User: The target is a HEPN domain-containing protein from Larkinella: MFESIRSYFRLNRLAKAIYEAQQNQYPTFVQAAQACHKLIRKTRKDYSIVKHQQDEVYWVVRAKSAKALAQEGHTIL
The starting design is an 80-residue minibinder: SIDDELDALQDELDDIFERYAEGLSPEALEVVLPFLIALYEIIDNATDDDISDDTKRAIKSRAIELVRRFADLIKALAAQ

Folding the sequences together gives this model.
């Protein structure tokens, strides 16, 4: 039971992080950096760039999502 | 960081539950589990990026008190 509850909260955070990442996916670091800059200016909120551990894919996401993705092996840049 | 401190509080909550859970009757679990779930949710929600560090610290202080009450409760129920 308790392990199931712990896993539920971890999986829920990861699912939200993946959903956000898919909305802000870029094939190059430069494109991600440009998008990140525009999002920070538009929203006045901080964003992180995360590199997929295997693929040439760059995500622009909020800090909580970046942490969840990093726990799965991806790299916060 | 305050988010790291909140994560550590969840780890402490895990340790408390794991330590005393074996001694709990089914009736005691019915009391303990909703409290455990509520505490987990409170702490998880406090890591939201849109919550200020000052607000997070205030929530952490309240959560610590609730974790202490949880610890007292589970210890008492495990001793029955």
């Amino acid at each position: 039971m308790f392990e199931s509850i712990r896993s539920y909260f971890r999986l829920n955070r990861l699912a939200k992080a993946i959903y956000e990442a898919q909305q802000n996916q870029y094939p190059t670091f430069v494109q991600a950096a440009q998008a990140c800059h525009k999002l920070i200016r538009k929203t006045r909120k901080d964003y992180s760039i995360v590199k997929h551990q295997q693929d040439e894919v760059y995500w622009v996401v909020r800090a909580k999502s970046a942490k969840a993705l990093a726990q799965e092996g991806h790299t916060i840049l | 960081s305050i988010d790291d401190e909140l994560d550590a509080l969840q780890d402490e909550l895990d340790d408390i539950f794991e330590r005393y859970a074996e001694g709990l009757s089914p009736e005691a679990l019915e009391v303990v589990l909703p409290f455990l779930i509520a505490l987990y949710e409170i702490i998880d929600n406090a890591t939201d990026d849109d919550i200020s560090d000052d607000t997070k610290r205030a929530i952490k202080s309240r959560a610590i008190e609730l974790v202490r009450r949880f610890a007292d409760l589970i210890k008492a129920l495990a001793a029955q």
How does it sit on the target?

Advisor: It has no reliably predicted placement. All structures and binding effects here come from computation, not measurement. Each mutant is compared with the template, the best design so far, and mutations are always in the binder.

User: Would Asp11Glu, Leu36Met, Glu41Pro and Asp49Gly make a stronger or weaker binder?

Advisor: Asp11 is in helix 1, Leu36 and Glu41 in helix 2, and Asp49 in a loop, all without assignable contacts. Weaker, by prediction. The mutant also lacks a clear pose, though proline may disrupt helix 2.

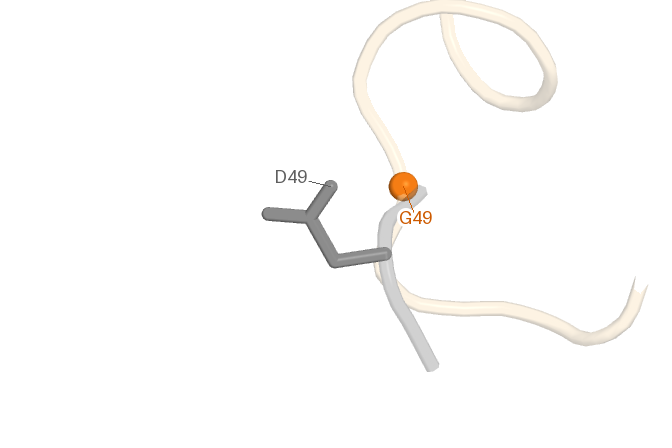
Asp49Gly, with the old binder laid onto the new pose, shows the old side chain gray and the new orange, while target residues, blue in close-ups, are too distant to draw. These views use one predicted model apiece and draw its polar contacts as dashes; the description keeps to bonds found in a majority of the models.

User: Would Asp7Glu, Glu18Lys, Asp48Pro and Asp50Glu leave binding unaffected?

Advisor: The first two sit in helix 1 and the others in the loop, with no known partners. No, predicted binding drops. Placement stays uncertain, so contacts cannot say why.

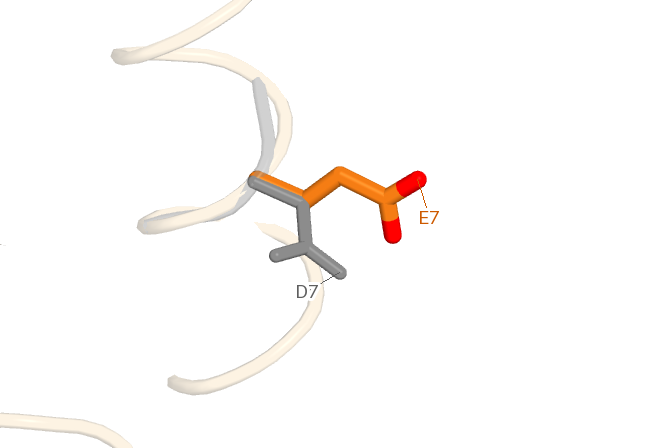
Asp7Glu, with the old binder laid onto the new pose and no target residue nearby.

User: What's the outcome of Asp4Ser, Gln10Arg, Phe17Leu and Ile37Arg?

Advisor: Ile37 belongs to helix 2 and the rest to helix 1, again without defined contacts. A reduction in computed binding. No dependable pose emerges to explain it.

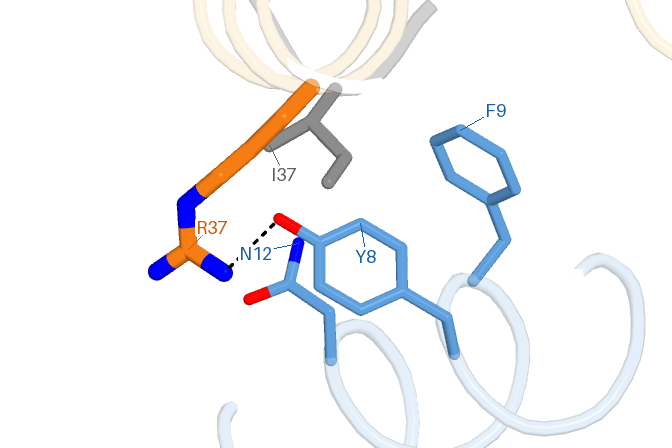
Ile37Arg near target Tyr8, Phe9 and Asn12, with the old binder laid onto the new pose.

User: Do Gln10Glu and Asp11Ser loosen the binder's hold?

Advisor: Neither helix 1 residue has an established partner. No, the predicted hold becomes firmer, and this mutant becomes the template. A definite pose appears, where Glu10 grazes target Arg13 and Ser11 makes no lasting contact. Moving the negative charge toward that arginine may help, but such light contact explains little.

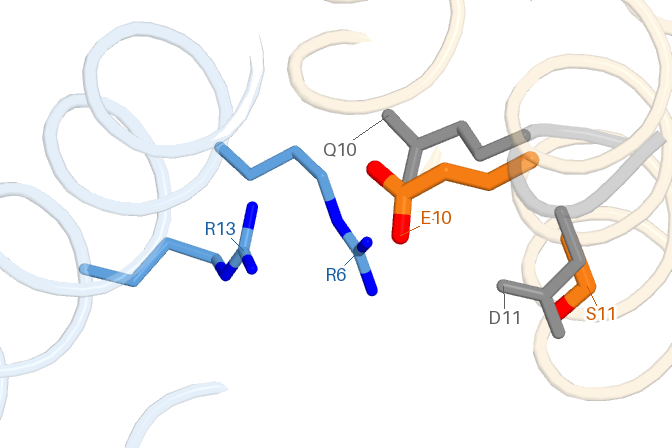
Gln10Glu and Asp11Ser with target Arg6 and Arg13.

User: Is the binder stronger or weaker with Phe17Leu and Asp44Leu?

Advisor: Phe17 rests on target Phe2. Asp44, in helix 2, forms salt bridges with target Arg13 and Lys64, plus a backbone hydrogen bond to the latter. Much weaker, as modelled. The pose becomes uncertain, plausibly because leucine cannot pair with those positive charges, though Phe17Leu may contribute.

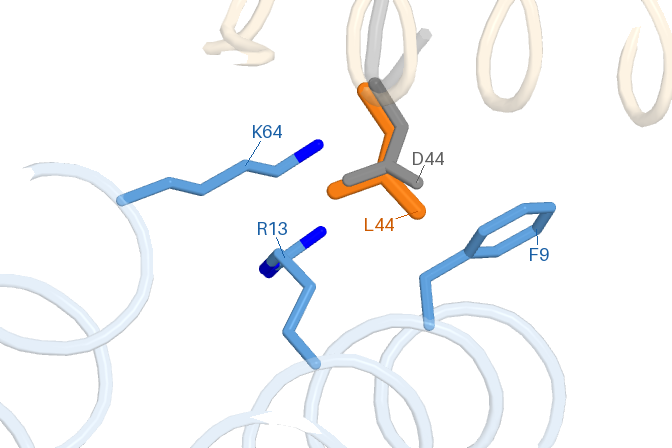
Asp44Leu, laid onto the template's pose, with target Phe9, Arg13 and Lys64.

User: Is it true that Asp3Glu and Asp14Pro leave binding unchanged?

Advisor: In helix 1, Asp3 has no regular partner, while Asp14 touches target Phe2 and salt-bridges target Arg6. No, binding is expected to fall. The mutant has no settled placement, perhaps because proline, lacking a backbone amide hydrogen, breaks the helix.

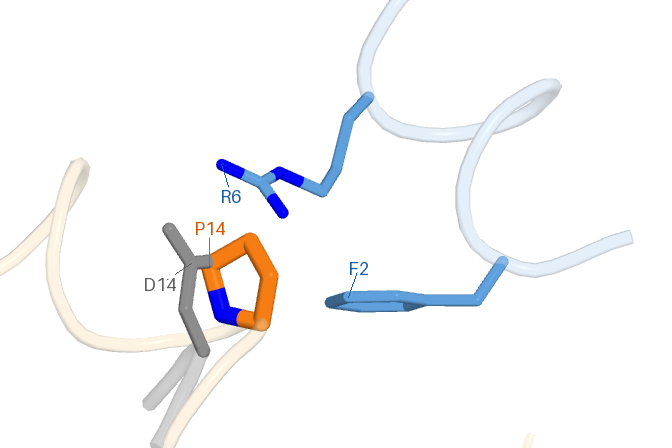
Asp14Pro, laid onto the template's pose, with target Phe2 and Arg6.

User: What comes of Glu18Tyr and Asp44Glu?

Advisor: Glu18 lies against target Phe2, and Asp44 bridges target Arg13 and Lys64. A predicted reduction in binding, with no clear pose. Glutamate keeps the charge at 44, so its extra length may fit poorly, or the fault may lie with Tyr18.

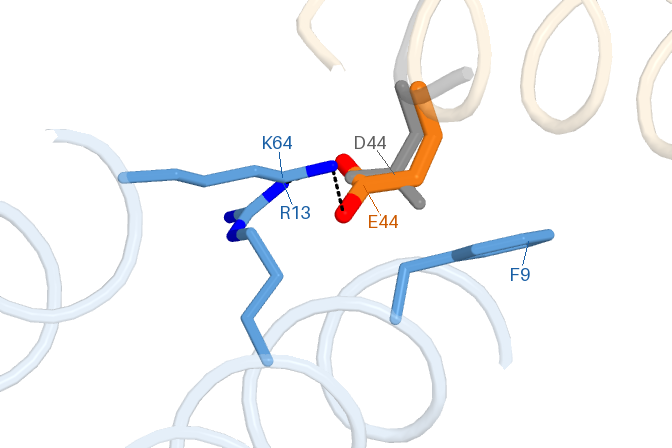
Asp44Glu with target Phe9, Arg13 and Lys64.

User: Do Asp14Ala and Asn45Glu reduce the hold?

Advisor: Asp14 contacts target Phe2 and Arg6, while Asn45 in helix 2 touches nothing consistently. No, the computed hold becomes far firmer, making this the template. Ala14 sits against target Arg6, and Glu45 brushes target Lys64. The binder shifts: its Ser11 and Asp15 now bond with target Arg6, and its Glu10 meets target Phe9, while contacts with target Phe2 are lost. Small, helix-favoring alanine may allow a better seating, although neither mutation is tested alone.

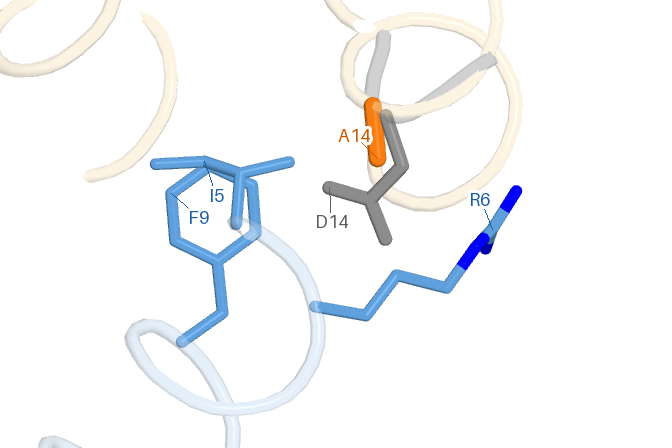
Asp14Ala with target Ile5, Arg6 and Phe9, the old binder laid onto the new pose.

User: Would you call the mutant with Asp44Thr and Asp49Phe stronger or weaker?

Advisor: Asp44 now pairs with target Lys16 and Lys64. Asp49 lies along target Arg62, Ala63 and Lys64, hydrogen-bonding to the backbone of the last two. Far weaker, in the prediction, and without a reliable pose. Removing two acids from this basic patch is the likely cause.

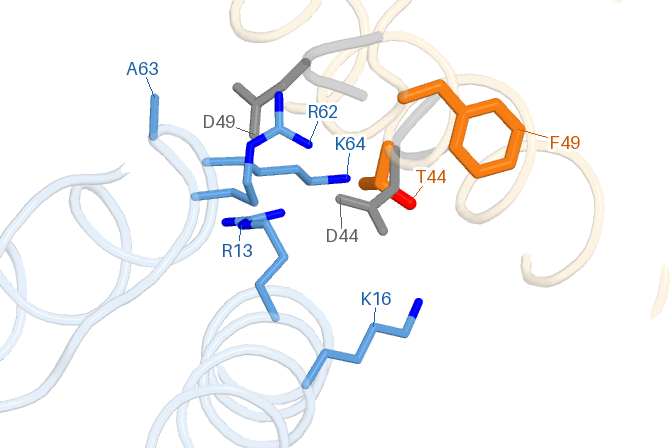
Asp44Thr and Asp49Phe, laid onto the template's pose, with target Arg13, Lys16, Arg62, Ala63 and Lys64.

User: Is binding unaffected by Glu10Gly, Ser11Gly, Glu18Arg and Glu41Pro?

Advisor: Glu10 pairs with target Arg13, Ser11 and Glu18 bond with target Arg6, and Glu41 has no stable contact. No, modelled binding drops sharply, and the placement is lost. Glycine and proline probably destabilize the helices, and Arg18 may repel target Arg6.

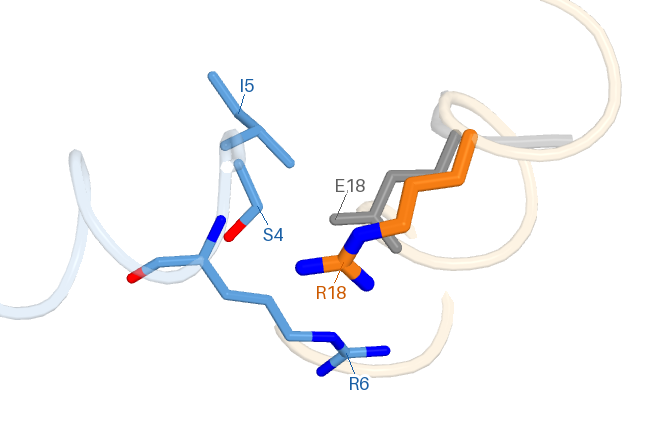
Glu18Arg, laid onto the template's pose, with target Ser4, Ile5 and Arg6.

User: What's the effect of Ser11Leu, Asp15Glu, Tyr40Asp and Asp48Trp?

Advisor: Ser11 and Asp15 engage target Arg6, and Asp48 skims target Lys64. Tyr40, in helix 2, presses on target Phe9 and Asn12, hydrogen-bonding to the former's backbone and to the latter. A reduction in predicted binding. Glu15 keeps the salt bridge and Trp48 reaches target Arg62 and Lys64, but Leu11 and Asp40 lose the hydrogen bonds, which may outweigh that gain.

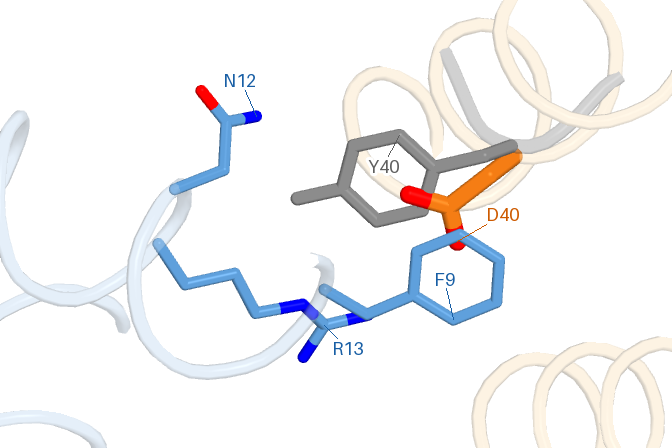
Tyr40Asp with target Phe9, Asn12 and Arg13.

User: Do Glu10Ile, Phe17His, Leu33Trp and Asp49Glu weaken the hold?

Advisor: Glu10 contacts target Phe9 and Arg13, Phe17 target Ile5, and Asp49 target Arg62 through Lys64. Leu33, in helix 2, has no persistent partner. No, the predicted hold is firmer, and all four enter the template. Trp33 covers target Ile5 and Tyr8, while binder Ile10, Leu13 and Ala14 gather around target Phe9. Binder Asp7 takes over the bridge to target Arg13, and His17 and Glu49 keep their predecessors' contacts. Broader hydrophobic packing plausibly explains the gain.

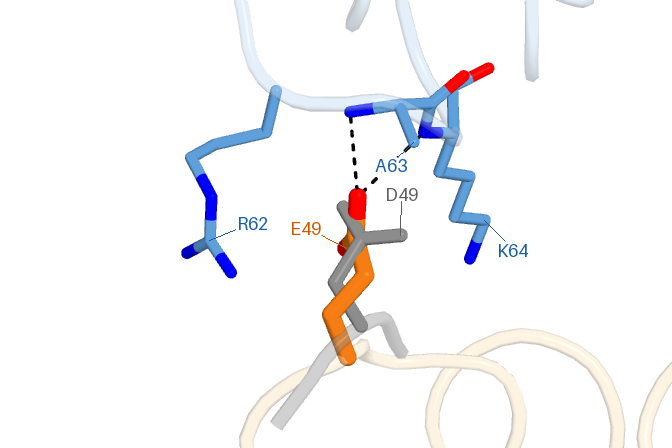
Asp49Glu with target Arg62, Ala63 and Lys64.

User: Do Tyr40Gln and Asp50Glu give a stronger or weaker binder?

Advisor: Tyr40 holds target Phe9 and Asn12, and Asp50 bridges target Lys45 and Arg62. Much weaker, as computed. The pose shifts, Gln40 keeps both neighbors but loses the hydrogen bond to target Phe9's backbone, and Glu50 bridges only target Lys45. Either loss could matter.

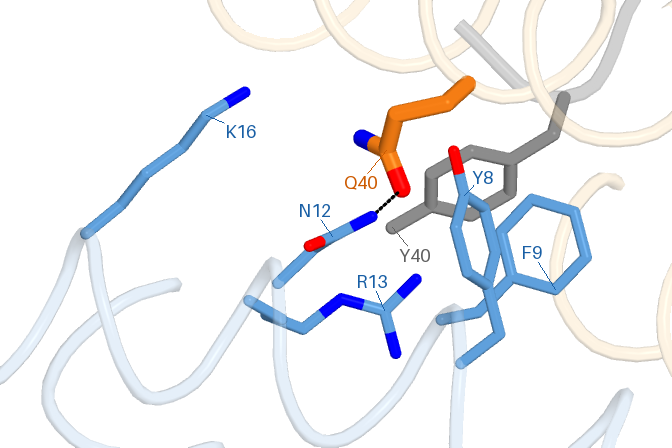
Tyr40Gln with target Tyr8, Phe9, Asn12, Arg13 and Lys16.

User: Would Leu13Met, Trp33Glu, Tyr40Phe and Asp44Tyr leave binding as it is?

Advisor: Leu13, in helix 1, and Tyr40 both touch target Phe9. Trp33 covers target Ile5 and Tyr8, and Asp44 bridges target Arg13, Lys16 and Lys64. No, predicted binding falls steeply, leaving no trustworthy pose. Losing Tyr40's hydroxyl, Asp44's charge and Trp33's ring probably undermines several anchors at once.

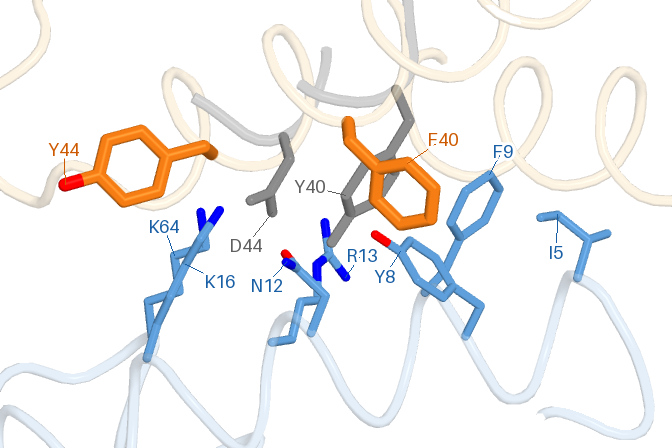
Asp44Tyr and Tyr40Phe, laid onto the template's pose, with target residues including Phe9, Asn12, Arg13, Lys16 and Lys64.

User: What's the outcome of reverting two positions, with Trp33Leu and Glu49Asp?

Advisor: Trp33 lies on target Ile5 and Tyr8, and Glu49 hydrogen-bonds to the backbone of target Ala63 and Lys64. A reduction in modelled binding. Leu33 only grazes target Ile5, while Asp49 gains a bridge to target Arg62 but loses target Lys64. The larger residues seem to reach better, though their contributions cannot be separated.

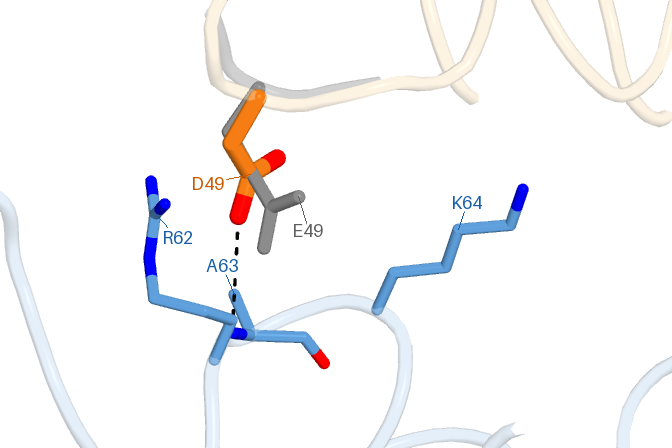
Glu49Asp with target Arg62, Ala63 and Lys64.

User: Do Leu13Arg and Leu36Asn reduce the hold?

Advisor: Both leucines lean on target Phe9, and Leu36 also on target Ile5. Yes, the expected hold is greatly reduced, with no definite placement. Charged or polar side chains likely suit this hydrophobic patch poorly.

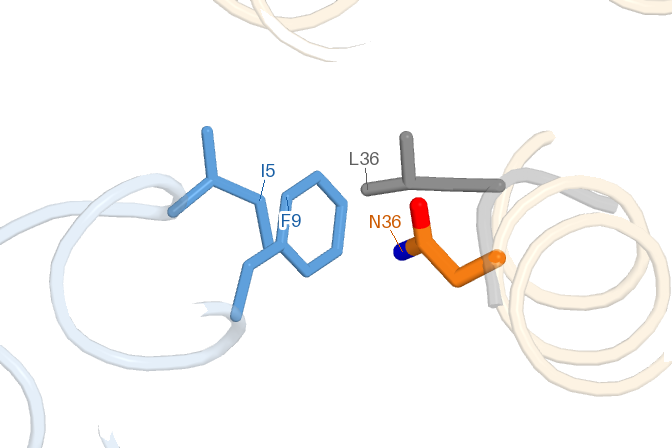
Leu36Asn, laid onto the template's pose, with target Ile5 and Phe9.

User: Is it stronger or weaker with Asp7Lys and Asp44Trp?

Advisor: Asp7 pairs with target Arg13 and Lys67, and Asp44 with target Arg13, Lys16 and Lys64. Far weaker, by prediction. Lys7 finds no steady partner, and Trp44 still touches target Arg13 and Lys64 but cannot form salt bridges. Bulk apparently does not replace charge pairing here.

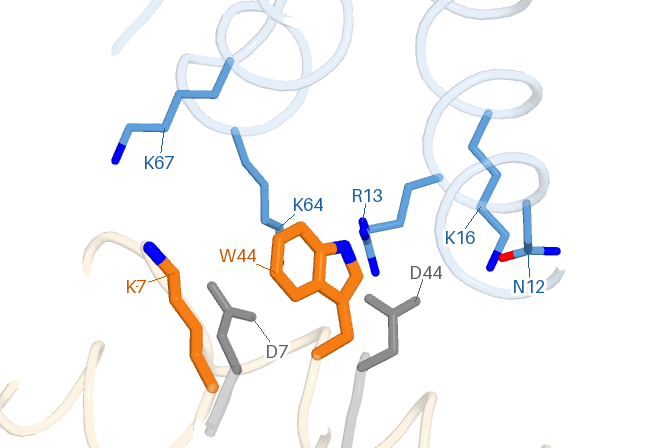
Asp44Trp and Asp7Lys with target Asn12, Arg13, Lys16, Lys64 and Lys67.

User: Is it true that Leu36Ile and Glu41Leu leave binding unaffected?

Advisor: Leu36 contacts target Ile5 and Phe9, and Glu41 now bridges target Lys16. Yes, computed binding is essentially unaffected, and the template stays. Ile36 keeps both contacts, while Leu41 scarcely reaches target Lys16, suggesting that this salt bridge is dispensable.

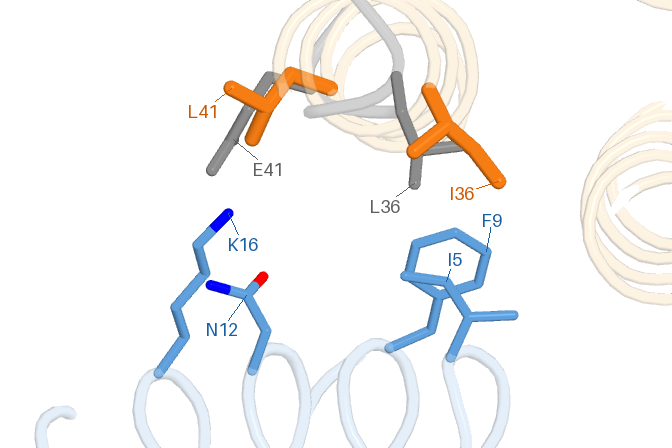
Leu36Ile and Glu41Leu with target Ile5, Phe9, Asn12 and Lys16.

User: What results from Asp15Tyr and Tyr40Trp?

Advisor: Asp15 pairs with target Arg6, and Tyr40 bonds to target Phe9 and Asn12. A large reduction in predicted binding, with the pose unresolved. Tryptophan may not reproduce tyrosine's fit and hydrogen bonds, and Tyr15 gives up a negative charge.

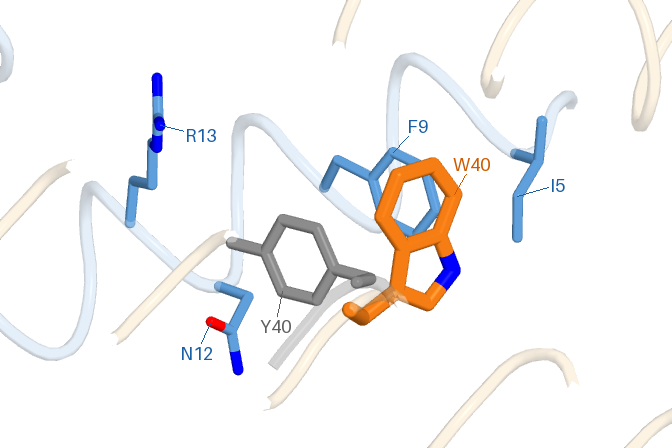
Tyr40Trp, laid onto the template's pose, with target Ile5, Phe9, Asn12 and Arg13.

User: Which design is best overall?

Advisor: The template carrying Gln10Ile, Asp11Ser, Asp14Ala, Phe17His, Leu33Trp, Asn45Glu and Asp49Glu. It has a confidently modelled interface and is predicted to bind far better than the start.

Its sequence is: SIDDELDALISELADIHERYAEGLSPEALEVVWPFLIALYEIIDEATDEDISDDTKRAIKSRAIELVRRFADLIKALAAQ

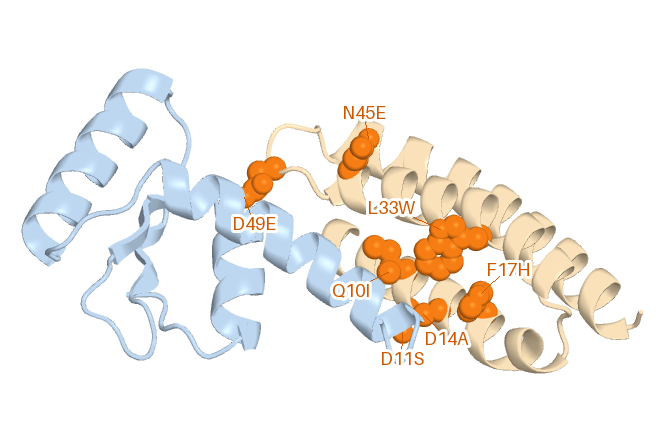
The final complex, with the target pale blue, the binder pale orange and side chains differing from the start as orange spheres.

User: What does this target want from a binder?

Advisor: The predictions favor a hydrophobic center bordered by acids, though mutations come in groups, so individual roles are inferred.

At the center, binder Ile10, Leu13, a small Ala14 and leucine or isoleucine at 36 surround target Phe9, while binder Trp33 spans target Ile5 and Tyr8. Binder Tyr40 supplies both a ring and hydrogen bonds at target Phe9 and Asn12, and every mutant replacing it fares worse.

So does every mutant replacing binder Asp44, a short acid among target Arg13, Lys16 and Lys64. Binder Asp7 pairs with target Arg13 and Lys67, and binder Ser11, Asp15 and Glu18 engage target Arg6. In the binder's loop, Glu49 reaches the backbone of target Ala63 and Lys64, and Asp50 pairs with target Lys45 and Arg62.

Not every salt bridge appears necessary, since those from binder positions 10, 14 and 41 can go in mutants predicted to bind as well or better. The predictions do favor avoiding proline or glycine within the helices, polar replacements for the central leucines, and positive charges facing the target's arginines and lysines.